# Fitting a nanobody to the divalent-cation tolerance protein CutA

This site on CutA, from Alphaproteobacteria, poses a mixed chemical problem. Aromatic side chains that invite hydrophobic packing lie among acidic residues and loop backbone, which need polar partners when buried. A binder has to accommodate both.

Target sequence: MTEALRLLYVTTADAEEARSIGRAAVEAGLAACANVLPAMTSIYRWQGAVEEAGEAVLILKTRAALVAAATDLIRERHSYDLPCVVALPIVGGNRGFLDWIVAETGPRDAR

Starting nanobody: QVQLVESGGGPVEAGGSLRLSCAASGRTFDKYSFAWFRQAPGKEREFLSVLNRSGKIISIADSVKGRFTMSRDPAKITVYLQMNGLKPEDTAVYYCAAAGLAAIRPMRKESDYDDWGQGTQVTVSS

Backbone model:
């Protein structure tokens, strides 16, 4: 069986926000794990000029079927009006780890 | 475009508190992110804090974290900066700023903002 899996790539204002959102997603069963990269530099065009800002990165590992629900959770908690939340396909890798992502996501046991 | 008018500045003793107000005109209050900056004599403007268009705090400067809090009152079309534990180093002109685009970044730079108030002076005596 090959469950479709995704990384969710999320940028946040700082590491504290990334940790808060990541924890919520894991606790809700919407991600198997969250990785927080505490610092990165965004380079972007803003009002005609190229500018930079310091941000943090949150990466979630989950099933494709849970991306919509995870995106909703992220949007509700995120401090930005229009947060970066994008899904990337996991096209292969360590089978045991991929199976673990499936095992640790989805509906929780009934009570 | 939004017009911004700051008030509430003045002299205060070290350890004291002030609440700055920024009255916004233009009836599209919920379409703007709002920030406070300050500028001490001879220094560049320093970012302090920003609220997104829904009133959530996006970012706050480490120098004032735990002491300053931004908030807003949509009914009065006003943004606030509550300043506690004031120090002589907080002496500056405080500016309110607004941006009409959706906040997709931390919004910490002067160039992120289109509209600025004239500023209100805060002087903290030792």
């Amino acid at each position: 069986m090959t469950e479709a899996l995704r990384l969710l790539y999320v940028t946040t204002a700082d590491a504290e926000e990334a940790r808060s959102i990541g924890r919520a997603a894991v606790e809700a069963g919407l991600a198997a794990c969250a990785n927080v990269l505490p610092a990165m530099t965004s380079i972007y065009r803003w009002q005609g000029a190229v500018e930079e800002a310091g941000e943090a990165v949150l990466i979630l590992k989950t099933r494709a079927a849970l991306v919509a629900a995870a995106t909703d959770l992220i949007r509700e908690r995120h401090s930005y009006d229009l947060p970066c939340v994008v899904a990337l396909p996991i096209v292969g890798g360590n089978r045991g780890f991929l199976d673990w992502i499936v095992a640790e996501t989805g509906p929780r046991d009934a009570r | 475009q939004v017009q911004l008018v700051e008030s509430g500045g003045g002299p205060v003793e070290a350890g004291g508190s002030l609440r700055l107000s920024c009255a916004a005109s233009g009836r599209t209050f919920d379409k703007y992110s709002f920030a406070w900056f300050r500028q001490a004599p001879g220094k560049e403007r320093e970012f302090l804090s920003v609220l997104n268009r829904s009133g959530k705090i996006i970012s706050i400067a480490d120098s004032v974290k735990g002491r300053f809090t931004m908030s807003r009152d949509p009914a009065k079309i006003t943004v606030y900066l509550q300043m506690n534990g004031l120090k002589p180093e907080d002496t500056a002109v405080y500016y309110c700023a607004a941006a009409g685009l959706a906040a997709i970044r931390p919004m910490r730079k002067e160039s992120d903002y289109d509209d600025w108030g004239q500023g209100t002076q805060v002087t903290v005596s030792s």

All structures and binding effects here come from computation, and none is measured in a laboratory. Numbering runs sequentially along each chain, not by an antibody scheme.

In the starting model, the binder's CDR2 loop meets the target around S79, Y80 and D81. CDR3 reaches target D81 and L82, as well as the strands carrying Y44, W46 and E51 to E55. Every change is to the binder, and each variant is compared with the current lead, initially this design.

## 1. What does A103L do in CDR3?

A103L is computed to be unfavorable. The alanine packs on target D81 while its backbone hydrogen-bonds to target D81 and L82. Leucine may be too bulky for such a close approach, though the variant yields no reliable pose to check.

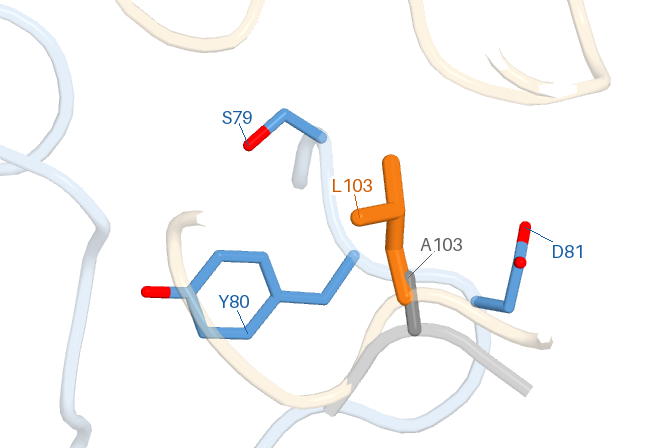
A103L beside target S79, Y80 and D81, with the old side chain gray, the new one orange and target residues blue. Each close-up shows one of several predicted models, with close polar atoms joined by dashes; a bond that most other predictions lack is treated as absent in the text.

## 2. How does N52L/I58H/A103H/S111R fare?

This variant is expected to be a weaker binder. In the lead's CDR2, N52 hydrogen-bonds to the target's S79 backbone and I58 packs on S79 and Y80. In CDR3, S111 hydrogen-bonds to target W46 and E51. Leucine lacks asparagine's amide, and positions 103 and 111 gain bulk, but the pose is uncertain and no single change can be blamed.

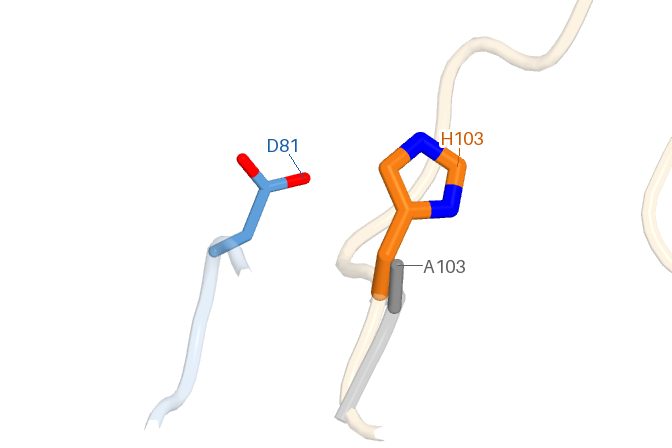
A103H next to target D81.

## 3. What follows from D114Y?

The predicted effect is negative. D114, late in CDR3, hydrogen-bonds to target Q47. A large phenol ring may be unable to reproduce the carboxylate's geometry, although the variant cannot be placed with confidence.

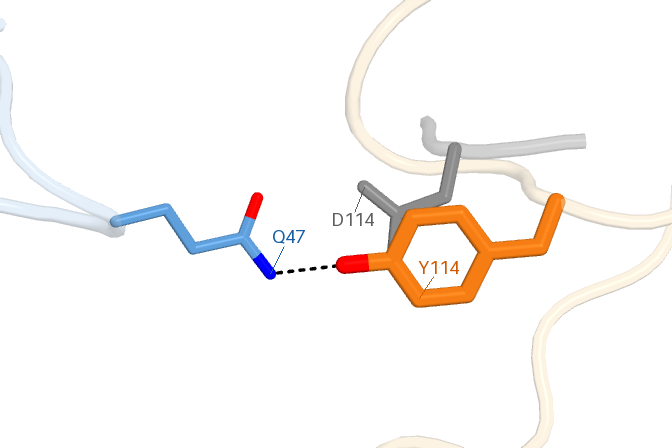
D114Y next to target Q47.

## 4. How does A103N compare?

A103N is inferior by the score, again without a trustworthy pose. Asparagine could in principle hydrogen-bond to target D81, on which the alanine packs. Since polar and nonpolar replacements both lose, size is a plausible shared cause.

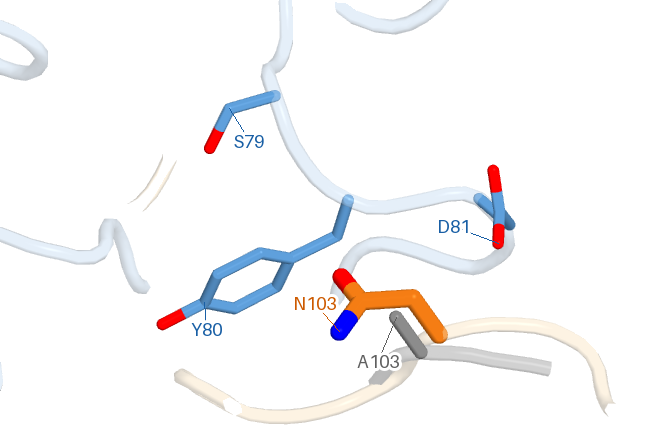
A103N with target S79, Y80 and D81.

## 5. What happens with L101W?

The modelled interface improves. Both leucine and tryptophan at this CDR3 position pack on target W46, and the broader indole probably covers that ring better. The gain comes even though binder P106 loses its packing on target A53 and D114 its hydrogen bond to target Q47. L101W is carried forward.

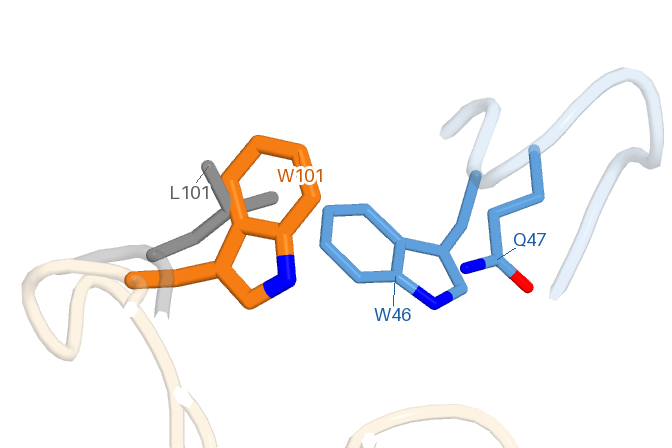
L101W beside target W46 and Q47.

## 6. What does I57M/A102I/R108T/S111Y do?

This variant is computed to be strongly unfavorable, and its placement is unresolved. Binder I57 and A102 make only glancing contact in the lead. R108, however, hydrogen-bonds to the backbone of target A13 and G54, a reach threonine probably cannot match. Tyrosine may also crowd the spot where S111 meets target W46 and E51.

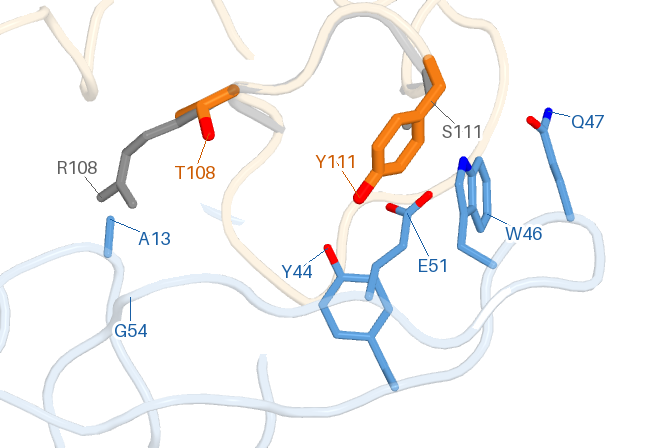
S111Y and R108T laid onto the earlier design's pose, near target A13, W46, E51 and G54.

## 7. How does S54R/I57E/A103S fare?

It is expected to be a stronger binder. In CDR2, S54 only brushes target D81, whereas R54 hydrogen-bonds to the backbone of target H78 and Y80, a natural role for a long donor. E57, like the isoleucine, hardly meets target S79.

In CDR3, S103 keeps alanine's backbone bonds and adds hydrogen bonding to target D81, suggesting that a small hydroxyl fits. Nearby, binder K56 shifts from the backbone of target E76 and H78 to that of R77. The credit cannot be divided, and all three changes join the current lead.

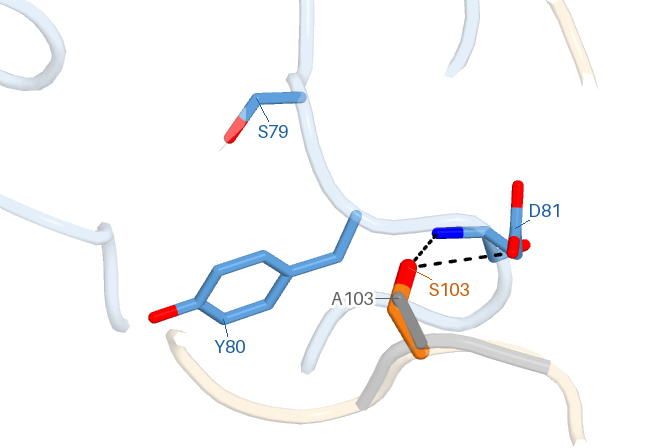
A103S with target S79, Y80 and D81.

## 8. What follows from R105K/R108S/K109L/D114A?

The modelled interface deteriorates sharply, leaving no dependable pose. In the lead, R105 packs on target Y44 and W46 and hydrogen-bonds to Y44. R108 bonds to the backbone of target A13 and G54, and K109 to that of E52, while D114 only grazes Q47. Removing two positive charges from CDR3 near an acidic strand may account for part of the loss.

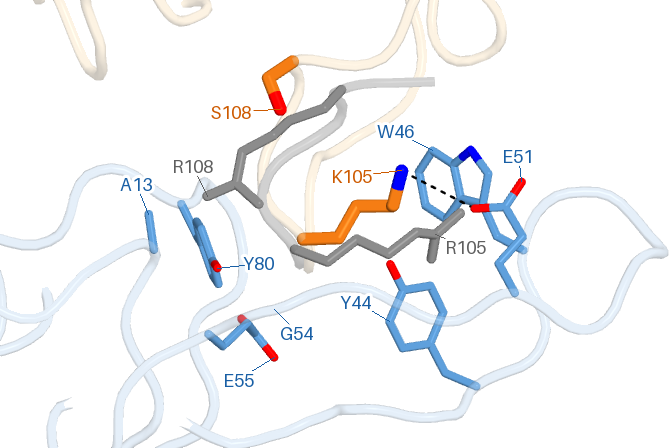
R105K and R108S near target A13, Y44, W46 and G54.

## 9. How does R53Q/A102E/S111T compare?

The predicted effect is negative. Q53 in CDR2 and E102 in CDR3 still pack on target D81, but one removes a positive charge beside that acid and the other adds a negative one, a likely electrostatic cost. T111 keeps the backbone bond to target W46 but loses serine's bond to E51.

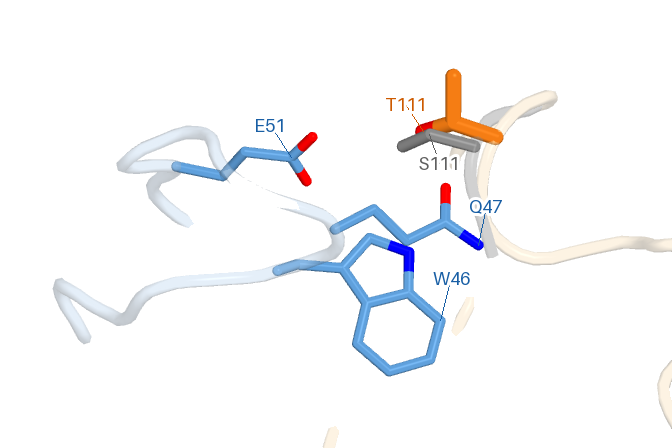
S111T beside target W46, Q47 and E51.

## 10. What happens with S33G/R105N/P106L/S111I?

This variant is far inferior by the score, and its binding mode is unclear. S33 in CDR1 is peripheral, but the other changes replace R105 against target Y44 and W46, P106 against target E55, and the hydroxyl of S111 near target E51. Losing proline's constraint could also reshape CDR3.

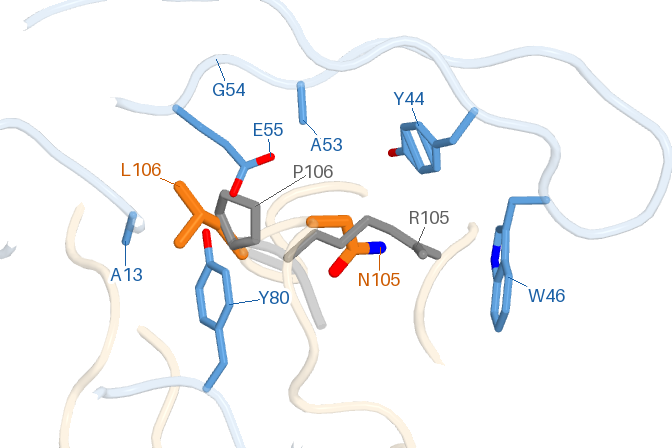
R105N and P106L laid onto the earlier design's pose, near target Y44, W46, E55 and Y80.

## 11. What does N52G/A99N/A102L/R105G do?

The combination is computed to be favorable. G52 gives up the hydrogen bond to the target's S79 backbone, and G105 gives up arginine's hold on target Y44 and W46. In exchange, N99 packs on target W46 and hydrogen-bonds to Q47, where alanine had no steady contact. L102 still packs on target D81 and adds a backbone bond to W46.

Binder W101 now also engages target Q47, and I104 packs on target Y44, while K56 and S111 lose hydrogen bonds. Glycine at 105 may let CDR3 settle closer to the aromatic rings, though no change is isolated. All four are kept.

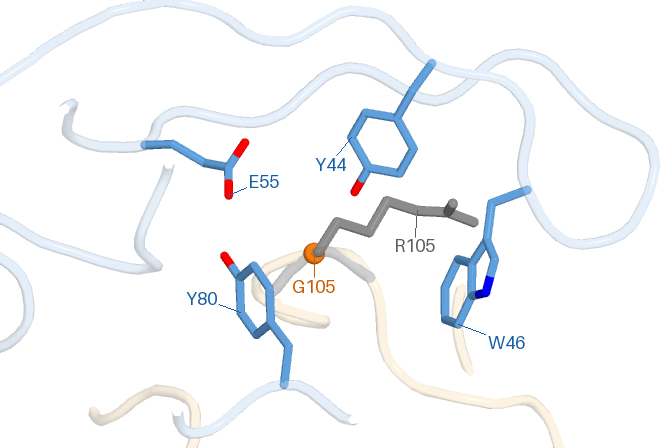
R105G with target Y44, W46, E55 and Y80.

## 12. How does I104W fare?

I104W is expected to be a much weaker binder. The CDR3 isoleucine packs on target Y44, W46 and L82, whereas tryptophan loses Y44. Binder N99 also loses its contacts with target W46 and Q47, and W101 its hydrogen bond to Q47. The larger ring apparently disturbs its neighbours' fit.

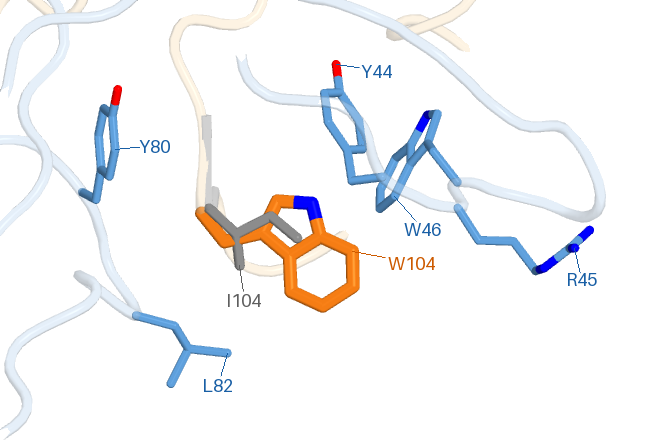
I104W among target Y44, W46, Y80 and L82.

## 13. What follows from R54Y/I58L/G105M/D112N?

The predicted effect is strongly negative, with no convincing pose. In the lead, R54 hydrogen-bonds to the backbone of target R75, H78 and Y80, which tyrosine is unlikely to replicate. The variant also reshapes I58 against target S79 and Y80, adds bulk at 105 and neutralizes D112 near target E51, so the cause remains open.

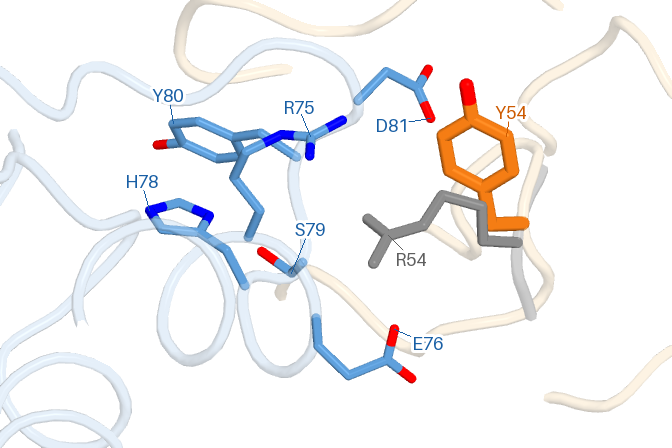
R54Y laid onto the earlier design's pose, near target R75, H78 and Y80.

## 14. How does R54S/W101K/G105R compare?

The modelled interface deteriorates greatly. S54 loses arginine's backbone bonds and merely skims target D81. K101 still packs on target W46 but no longer engages Q47. R105 returns to target Y44 and W46, while binder I104 loses Y44, suggesting that the two compete for that ring. Binder N99 and L102 lose hydrogen bonds, and those regained by K56 and S111 do not compensate.

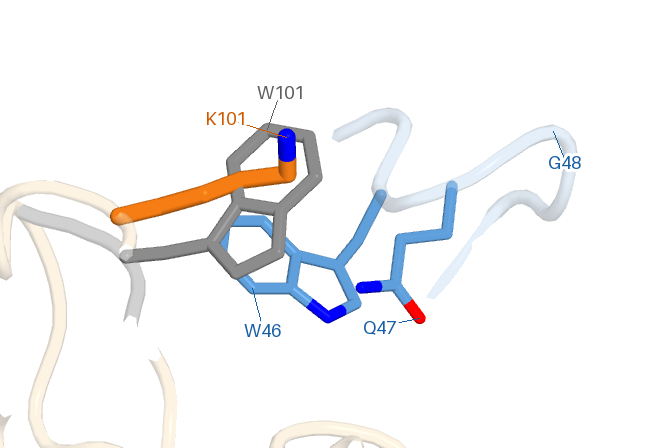
W101K beside target W46, Q47 and G48.

## 15. What happens with N99L/I104L/P106M/D114Q?

This variant is computed to be very unfavorable, and its pose is in doubt. Leucine cannot make N99's side-chain hydrogen bonds near target Q47, which D114 scarcely reaches. The changes at 104 and 106 stay hydrophobic but alter shapes that pack on target Y44, W46 and L82, and on A13, A53 and E55, respectively. Any of these could contribute.

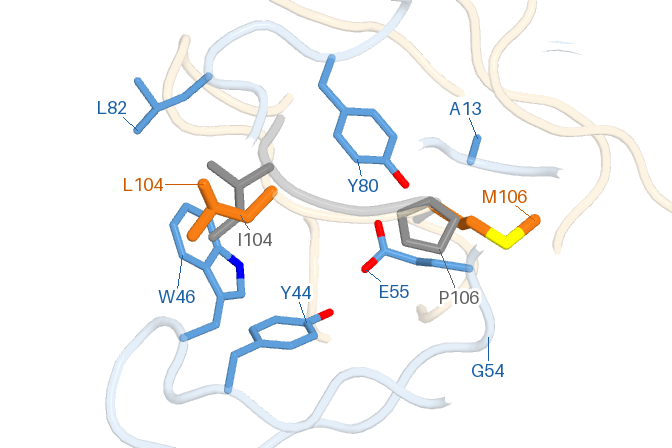
I104L and P106M near target A13, Y44, W46, E55 and L82.

## 16. What does S103M do?

S103M is far inferior by the score. Methionine keeps the backbone bonds to target D81 and L82 and packs on Y80 and D81, but serine's side-chain hydrogen bonding disappears. Binder K56 also loses its packing on target S79. Extra packing seems a poor trade for a small polar group here.

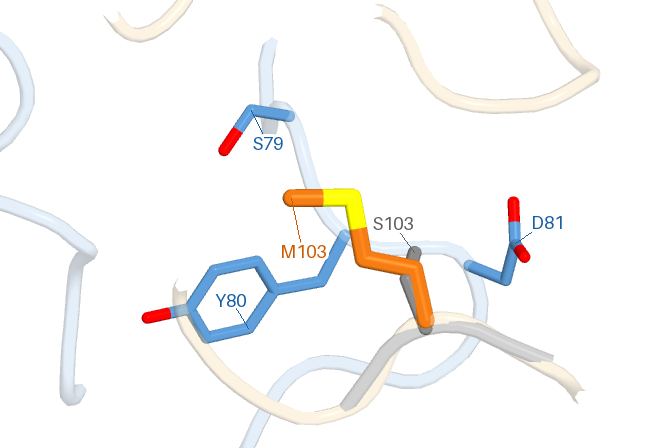
S103M with target S79, Y80 and D81.

## 17. How does K56R/N99S/P106A fare?

It is expected to be a far weaker binder. R56 keeps the bond to the target's E76 backbone and engages R77 in place of S79. The shorter S99 largely loses target W46 and Q47. A106 gains a backbone bond to target Y80 but gives up proline's packing on A13, A53 and E55. The CDR3 losses probably outweigh the new bonds.

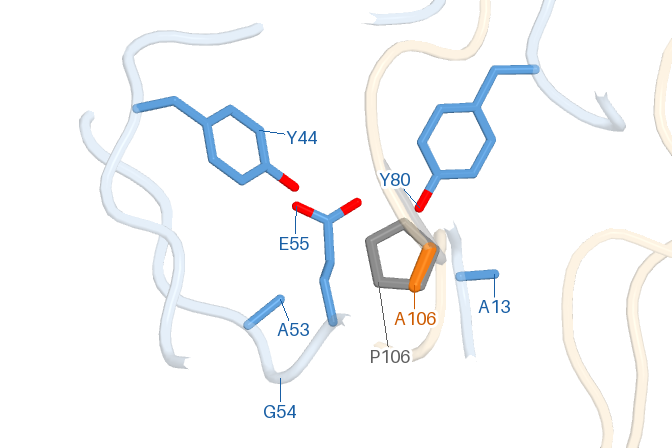
P106A near target A13, A53, E55 and Y80.

## 18. What follows from D112N alone?

The predicted effect is neutral, and the change is not adopted. Both CDR3 residues pack on target W46, and asparagine replaces a like-charge approach to target E51 with a hydrogen bond. The contacts do not explain why this brings no gain.

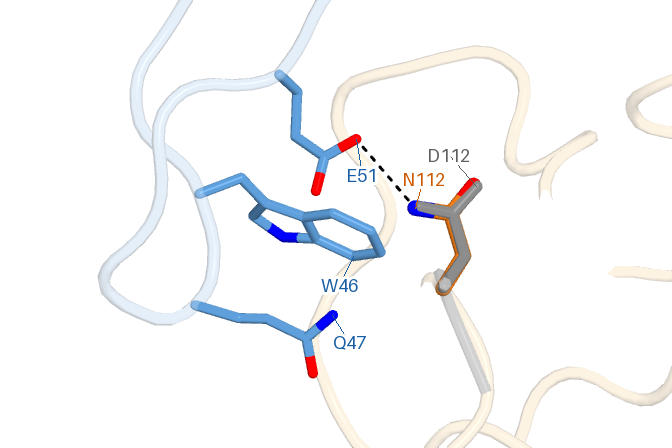
D112N beside target W46, Q47 and E51.

## 19. How does R53Y/E57Y/S103G/G105A compare?

The modelled interface deteriorates severely, and no pose is secure. The variant removes both R53's salt bridge and S103's hydroxyl from target D81, plausibly leaving that acid short of partners. E57 and G105 touch the target only lightly, and their share of the loss is unknown.

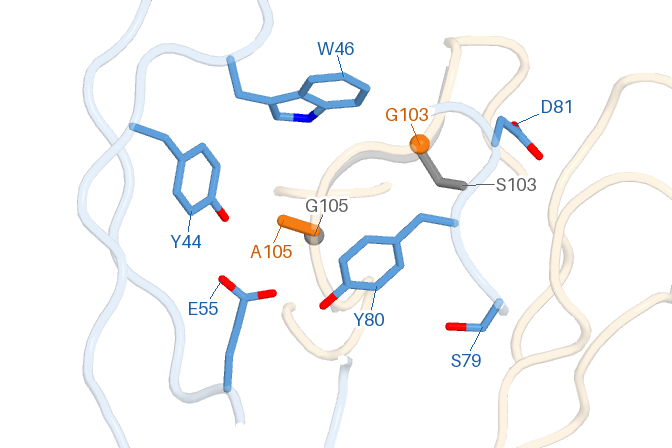
S103G and G105A near target Y44, W46, Y80 and D81.

## What the predictions favor on CutA

The best design is variant 11, which carries N52G/S54R/I57E/A99N/L101W/A102L/A103S/R105G. It has a confidently modelled interface and is predicted to bind far better than the start.

Final sequence: QVQLVESGGGPVEAGGSLRLSCAASGRTFDKYSFAWFRQAPGKEREFLSVLGRRGKEISIADSVKGRFTMSRDPAKITVYLQMNGLKPEDTAVYYCAANGWLSIGPMRKESDYDDWGQGTQVTVSS

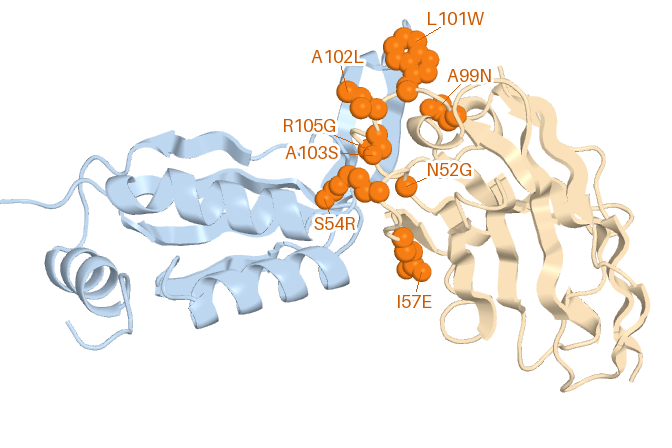
The final complex, with the target pale blue, the binder pale orange and side chains that differ from the start as orange spheres.

At the target's aromatic patch and neighbouring Q47, the predictions favor tryptophan at binder position 101 and a compact, branched isoleucine at 104, both supported by single changes. N99 adds an amide for target Q47, M107 packs on target W46, and glycine at 105 appears to leave useful room.

Around target D81, they favor a small residue at binder position 103, serine in the best design, with its backbone bonded to target D81 and L82. R53 supplies a positive partner for the acid, R54 donates hydrogen bonds to the nearby target backbone, and I58 packs on target S79 and Y80. Along the acidic strand, the best design retains binder P106 for packing, R108 for backbone bonds and K109 for a salt bridge to target E51. Support for most of these choices comes from combined changes and is less certain.

The predictions argue against side chains larger than serine at 103, tryptophan at 104 and tyrosine at 114. More tentatively, they discourage adding negative charge beside target D81 or removing the long, positively charged donors at binder positions 53, 54, 108 and 109.